The target is avidin, from Sauria.

Target sequence: MQITNVSDSGAFSGIYQTAVSNSSKPIRPSQLKGVQHQVVDQRAQPTFGFTVDWSFSDSITVFVGQCFQDEDGKEQLKTTWLLRENVGSSKEDWGATK

Starting minibinder sequence: GPSVEATINDDGTVTFTLSMDDDDDYAEIEEKLREVLREKLGLSDEEIDQQFPQIFAPIFILLNAGSSRVTIESPARFFQS

Co-folded model of the target and the binder:
């Protein structure tokens, strides 16, 4: 995975590509785009959100979270995500978000 | 060498702790995460292929920023289909 662009406004973009695959299918890079909200002080614990447009499935994942530094100075990322799968009709919409 | 650990928390969330140095191989971390998902969470290879990218994508943002250790807490709902 590689972040290819980070702007001064906190916007970022990149690609995700696995280095190892158990699948017989080839893995193409997936696009990611997001933003972080960081105050001027480097001690701020920024919030972030980004979306991954998965190349190997008809789905997207949106991530939200915050990066914390604990008292030892170690960075901890606390995140949650929603994976939305493609369905063939609106009648199948139930349960398509995980 | 890189390390990957997972802890299933009392509230049902899962904490993944990954650490690597600048010299460590991302492929090795990916292999170790796949092993943890299989052995600790009981996921099939197909389920691992679905869940692996969601766990690693936020990690790679911090690792590209130069972090040597990253801990992620994620809701367990992605691991309970």
């Amino acid at each position: 995975m590689q972040i290819t662009n980070v702007s001064d406004s906190g916007a970022f973009s990149g690609i995700y590509q696995t280095a190892v695959s158990n699948s017989s299918k080839p893995i193409r890079p997936s696009q990611l785009k997001g933003v972080q909200h960081q105050v001027v002080d480097q001690r701020a614990q920024p919030t972030f959100g980004f979306t991954v447009d998965w190349s190997f499935s008809d789905s997207i994942t949106v991530f939200v979270g915050q990066c914390f530094q604990d008292e030892d100075g170690k960075e901890q990322l606390k995140t949650t995500w929603l994976l939305r799968e493609n369905v063939g009709s609106s009648k199948e919409d139930w349960g398509a978000t995980k | 060498g890189p390390s990957v650990e997972a802890t299933i928390n009392d509230d049902g969330t899962v904490t993944f702790t990954l650490s690597m140095d600048d010299d460590d191989d991302y492929a090795e971390i990916e292999e170790k995460l796949r092993e943890v998902l299989r052995e600790k969470l009981g996921l099939s290879d197909e389920e691992i292929d679905q869940q692996f990218p969601q766990i690693f994508a936020p990690i790679f943002i911090l690792l590209n920023a130069g972090s040597s250790r990253v801990t992620i807490e994620s809701p367990a709902r992605f691991f309970q289909s």

All structures here are predictions, and every effect on binding is computed from them rather than measured.

The first design makes the edits A27P and E30M, and it scores below the starting sequence, which remains the template, the best design so far. In the template's first helix, Ala27 rests against target Ala19, while Glu30 hydrogen-bonds to target Thr18 and the backbone of Ala19 and Val20. The edited binder cannot be placed reliably. Proline tends to disrupt helices and methionine cannot replace glutamate's hydrogen bonds, so either edit could be responsible.

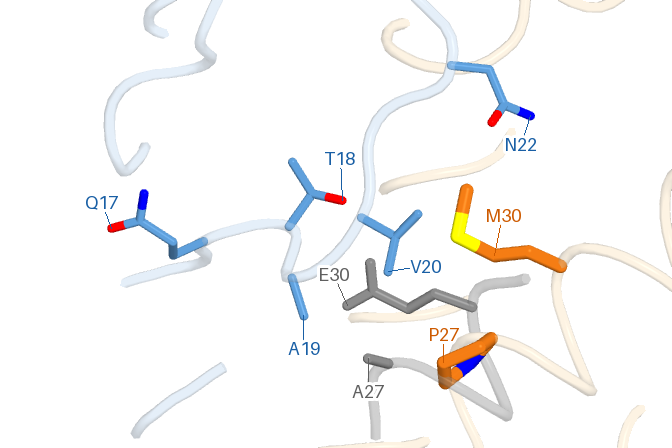
The A27P and E30M site, with old side chains in gray, new ones in orange, and target residues including Thr18, Ala19 and Val20 in blue. Dashes in these pictures mark polar contacts in a single prediction; the text goes by what most predictions agree on, which may be fewer bonds.

With F52L and A57V in the second helix, computed binding goes up. Binder Ala57 touches only target Phe63, whereas valine also reaches Met1, Tyr16, Phe50 and Trp54. Binder Phe52 only grazes target Tyr16, and its replacement finds no lasting partner. Better filling of the aromatic pocket by Val57 is the likely explanation, although the paired edits cannot be separated. Both enter the template.

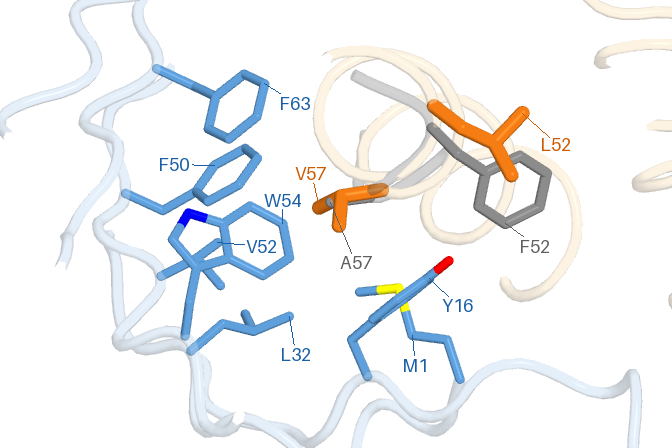
The A57V and F52L site, with target residues including Tyr16, Phe50, Trp54 and Phe63.

S74Q, in the third strand, leaves computed binding about the same. The binder's serine lies against target Trp81. Glutamine keeps that contact and adds hydrogen bonds to target Thr80 and the Trp81 backbone. The contacts do not explain why these bonds bring no gain, and the template keeps serine.

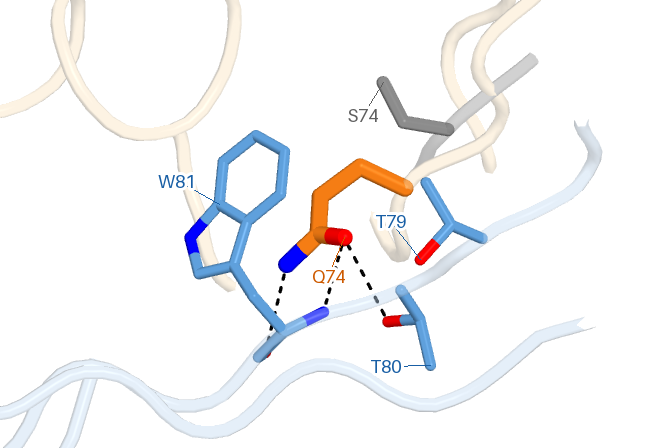
S74Q beside target Thr79, Thr80 and Trp81.

The next design carries L62Y, and the modelled interface deteriorates sharply. Leu62, in the binder's second helix, sits against target Glu75 and Leu77, but with tyrosine there the prediction finds no dependable arrangement of the two chains. The larger, rigid ring probably does not fit this space. The edit is dropped.

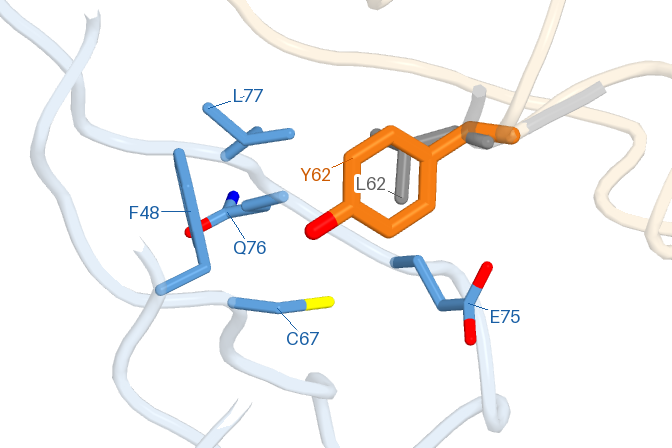
L62Y laid onto the earlier design's pose, near target Phe48, Cys67, Glu75 and Leu77.

E30D together with I55A scores far below the template. Binder Glu30 hydrogen-bonds to target Thr18 and touches Val20, while binder Ile55 brushes target Trp81. After the edits, the binder's placement is uncertain. Aspartate keeps the charge but may be too short to reach, and alanine removes hydrophobic bulk from the second helix. Either loss could matter, and neither edit is kept.

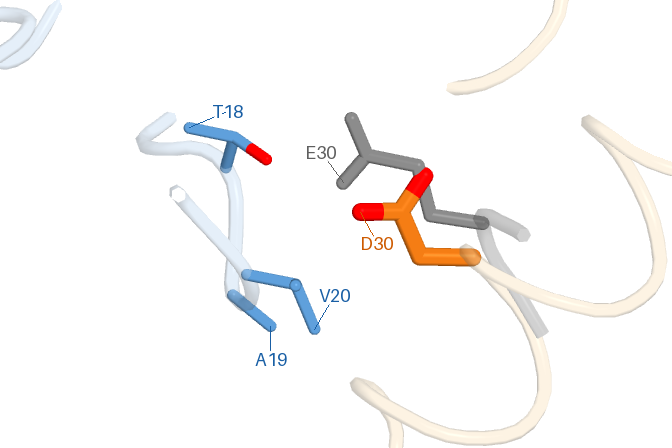
E30D beside target Thr18, Ala19 and Val20.

When Q50R, L62A and S67I are made together, the modelled interface improves. Binder Gln50 touches target Leu83 and hydrogen-bonds to Glu85; arginine makes a salt bridge with that glutamate, despite the like charge of target Lys98 nearby. In a binder loop, Ile67 trades serine's hydrogen bond to target Glu75 for packing against Glu75 and Gln76. The smaller binder Ala62 only skims target Leu77.

The binder's third strand also changes its contacts: Arg69 gains a backbone hydrogen bond with target Leu77 and Thr71 bonds to target Gln76, although Glu73 loses its salt bridge to target Lys78. Less bulk at position 62 may let the strand settle, but no single edit can be credited. All three are carried forward.

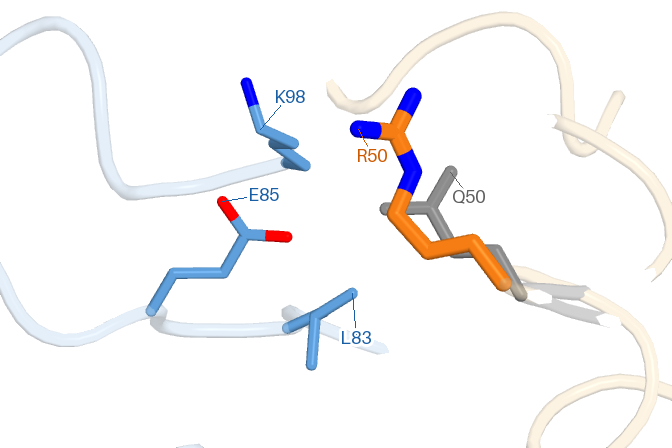
Q50R with target Leu83, Glu85 and Lys98.

A design with F78L scores about level with the template. At this binder loop position, phenylalanine and leucine both lean on target Trp81, which suggests that the contact does not need an aromatic ring. Phenylalanine stays.

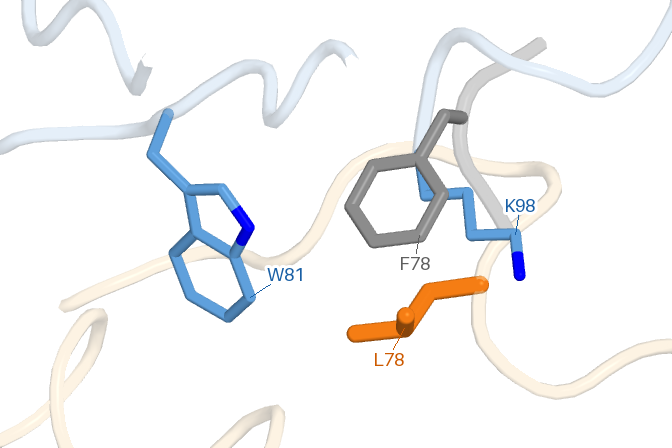
F78L near target Trp81 and Lys98, with the old binder laid onto the new pose.

L52F, A62L and A76R come next, and computed binding goes down steeply. The first two restore starting residues, and the third puts a charge in a binder loop. None of the new side chains holds a stable contact with the target, while binder Thr71 loses its hydrogen bond to target Gln76 and its packing against Lys78. Added bulk may displace the strand indirectly, but the contacts do not identify a cause. The template is unchanged.

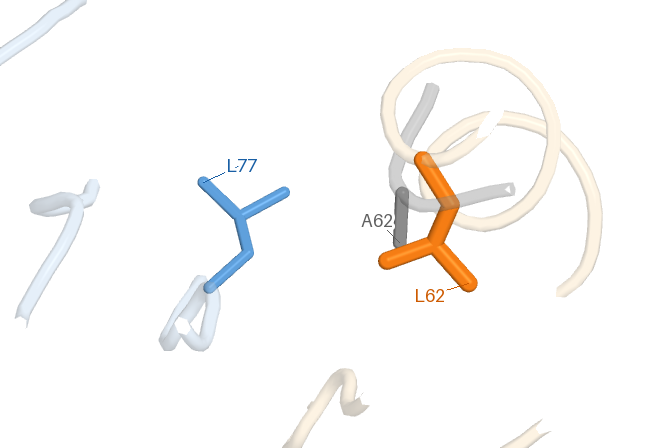
A62L beside target Leu77.

S74Q is tried again on the current template, and computed binding goes up. Binder Ser74 now has no consistent partner, so glutamine supplies packing against target Trp81 as well as hydrogen bonds to its backbone and to Thr80. In the earlier template, serine already provided that packing, which may be why the same edit made no difference there. An edit's value can depend on the rest of the sequence. Gln74 joins the template.

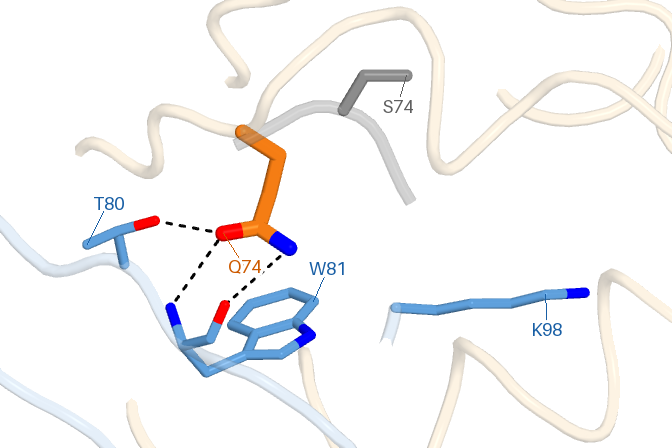
S74Q near target Thr80, Trp81 and Lys98, with the old binder laid onto the new pose.

After N64Q in the second helix, computed binding holds about steady. The binder's asparagine makes only glancing contact with target Ile3, while the longer glutamine hydrogen-bonds to the backbone of target Met1 and touches Gln2. Meanwhile, binder Ile61 loses contact with target Leu77, so gains and losses may cancel. The edit is not retained.

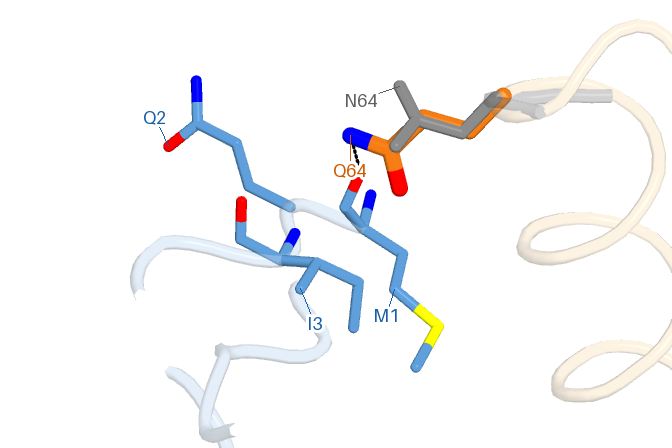
N64Q with target Met1, Gln2 and Ile3.

T71I leaves the modelled interface about as good as before. Isoleucine gives up the binder threonine's hydrogen bond to target Gln76, but preserves the backbone bonds with target Leu77 and Thr79 and the packing against Lys78. Both residues are beta-branched and suit a strand, so backbone pairing seems to matter more here than the hydroxyl. The template keeps Thr71.

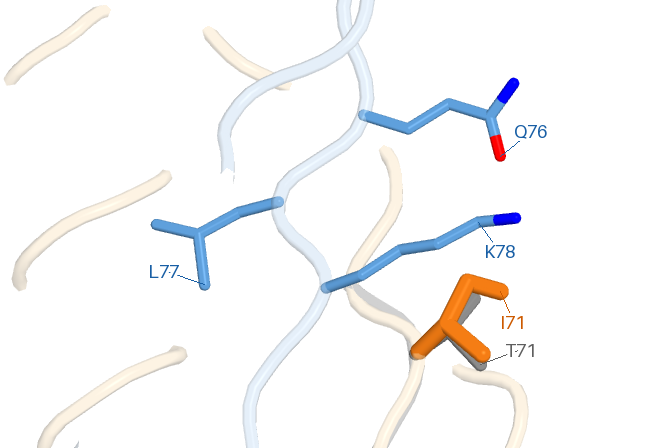
T71I alongside target Gln76, Leu77 and Lys78.

With R69N, on the same strand, the design scores roughly even with the template. Arginine and asparagine each lie against target Gln76 and pair through their backbone with Leu77. The binder's positive charge therefore appears dispensable at this position, though removing it gains nothing, and Arg69 remains.

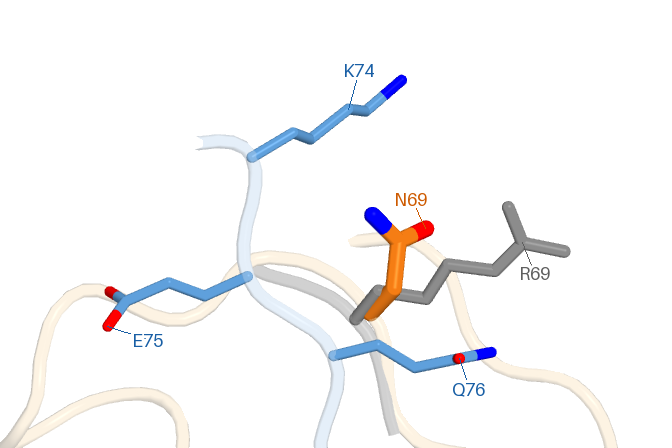
R69N near target Lys74, Glu75 and Gln76.

Combining E30Y, I55K and T71E makes the modelled interface deteriorate severely. In the template, Glu30 just reaches target Val20, Ile55 rests on target Trp81, and Thr71 pairs with the target strand. The variant has no trustworthy placement from which to read new contacts. Lysine puts a charge into a hydrophobic contact, glutamate favors strands less than threonine does, and tyrosine adds bulk. Any of these could contribute, and all are discarded.

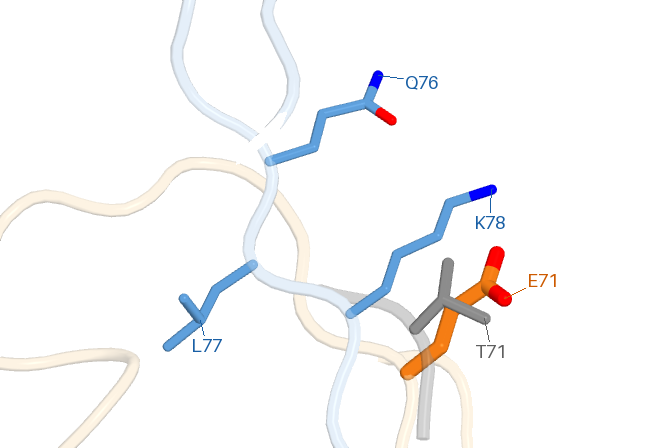
T71E alongside target Gln76, Leu77 and Lys78.

The design with I61L and V70Y scores far below the template. Binder Leu61 keeps isoleucine's contacts with target Met1, Phe50 and Leu77 and adds Phe48. Binder Tyr70, like the valine before it, touches target Leu77. Binder Val57 does lose target Val52, but these changes hardly account for so large a fall. Tyrosine might crowd the binder's own fold, though neither edit is tested alone. Both are left behind.

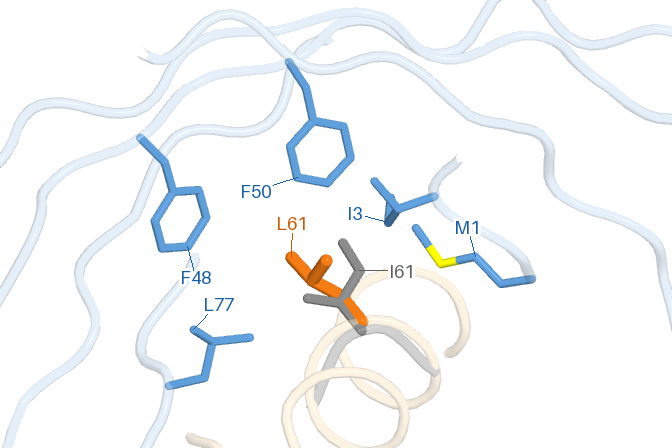
I61L among target Met1, Ile3, Phe48, Phe50 and Leu77.

I61F alone makes computed binding go up. Where the binder's isoleucine meets target Met1, Phe50 and Leu77, phenylalanine also reaches Ile3, Phe12 and Phe48. Nearby, binder Ala62 settles against target Leu77, and binder Ile67 against target Cys67. This gain belongs to a single edit, probably because the broad ring fills a hydrophobic, aromatic-rich pocket more completely. Phe61 becomes part of the template.

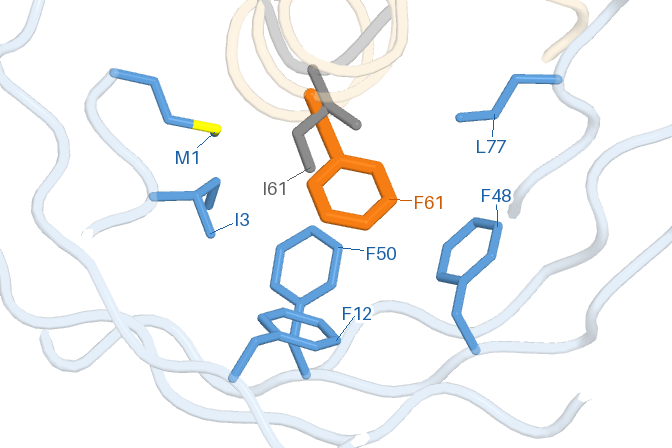
I61F among target Met1, Ile3, Phe12, Phe48, Phe50 and Leu77.

With F60E and A65R in the second helix, the design scores above the template. Binder Glu60 keeps phenylalanine's contacts with target Met1 and Tyr16 and adds a hydrogen bond to that tyrosine. Binder Arg65 hydrogen-bonds to target Gln36, where alanine has no regular partner. Elsewhere, binder Pro58 gains target Trp81, while binder Pro53 loses target Trp54 and Phe56. Long polar side chains plausibly suit the rim of the hydrophobic patch, though each edit's share is unknown. Both are kept.

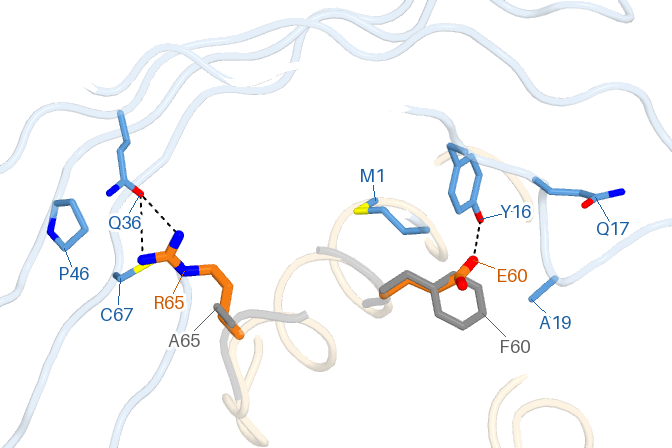
The F60E and A65R site, with target residues including Met1, Tyr16 and Gln36.

This design is the best overall. It carries Q50R, F52L, A57V, F60E, I61F, L62A, A65R, S67I and S74Q, scores far above the start, and has a confidently predicted interface.

Final sequence: GPSVEATINDDGTVTFTLSMDDDDDYAEIEEKLREVLREKLGLSDEEIDRQLPQIFVPIEFALNRGISRVTIEQPARFFQS

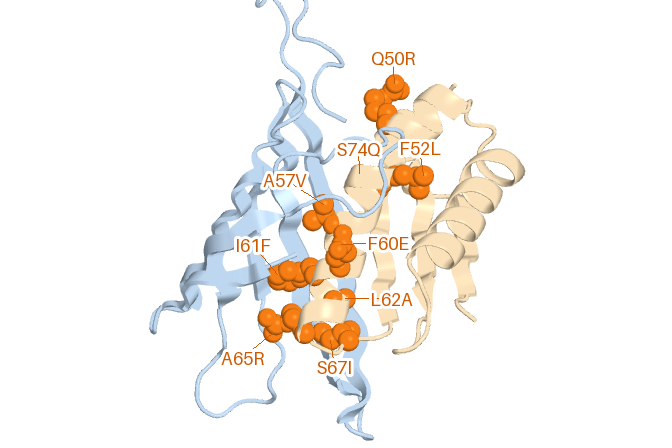
The whole final complex, with the target in pale blue, the binder in pale orange, and side chains that differ from the start as orange spheres.

Against this target, the predictions favor a helix that presents hydrophobic side chains to an aromatic surface. Phenylalanine at binder position 61, facing target Phe12, Phe48 and Phe50, has direct support. Valine at 57, facing target Tyr16, Trp54 and Phe63, is supported as part of a pair. Binder Ile55 and Pro58 cover target Trp81, and binder Gln54 hydrogen-bonds to target Thr61.

Around that core, the predictions favor polar side chains long enough to find a partner. Binder Gln74 helps on its own in a suitable template, while Arg50, Glu60 and Arg65 arrive in favorable combinations, as do a small Ala62 and a hydrophobic Ile67. The binder's third strand should keep its backbone pairing with target Leu77 and Thr79, with some freedom in the side chains at binder positions 69 and 71.

The clearest thing to avoid in the modelled binder is tyrosine at 62. Proline at 27, replacement of Glu30, alanine or lysine at 55, leucine at 61 with tyrosine at 70, glutamate at 71, and Arg76 with restored Phe52 and Leu62 also deserve caution, although the evidence against them comes only from combined edits.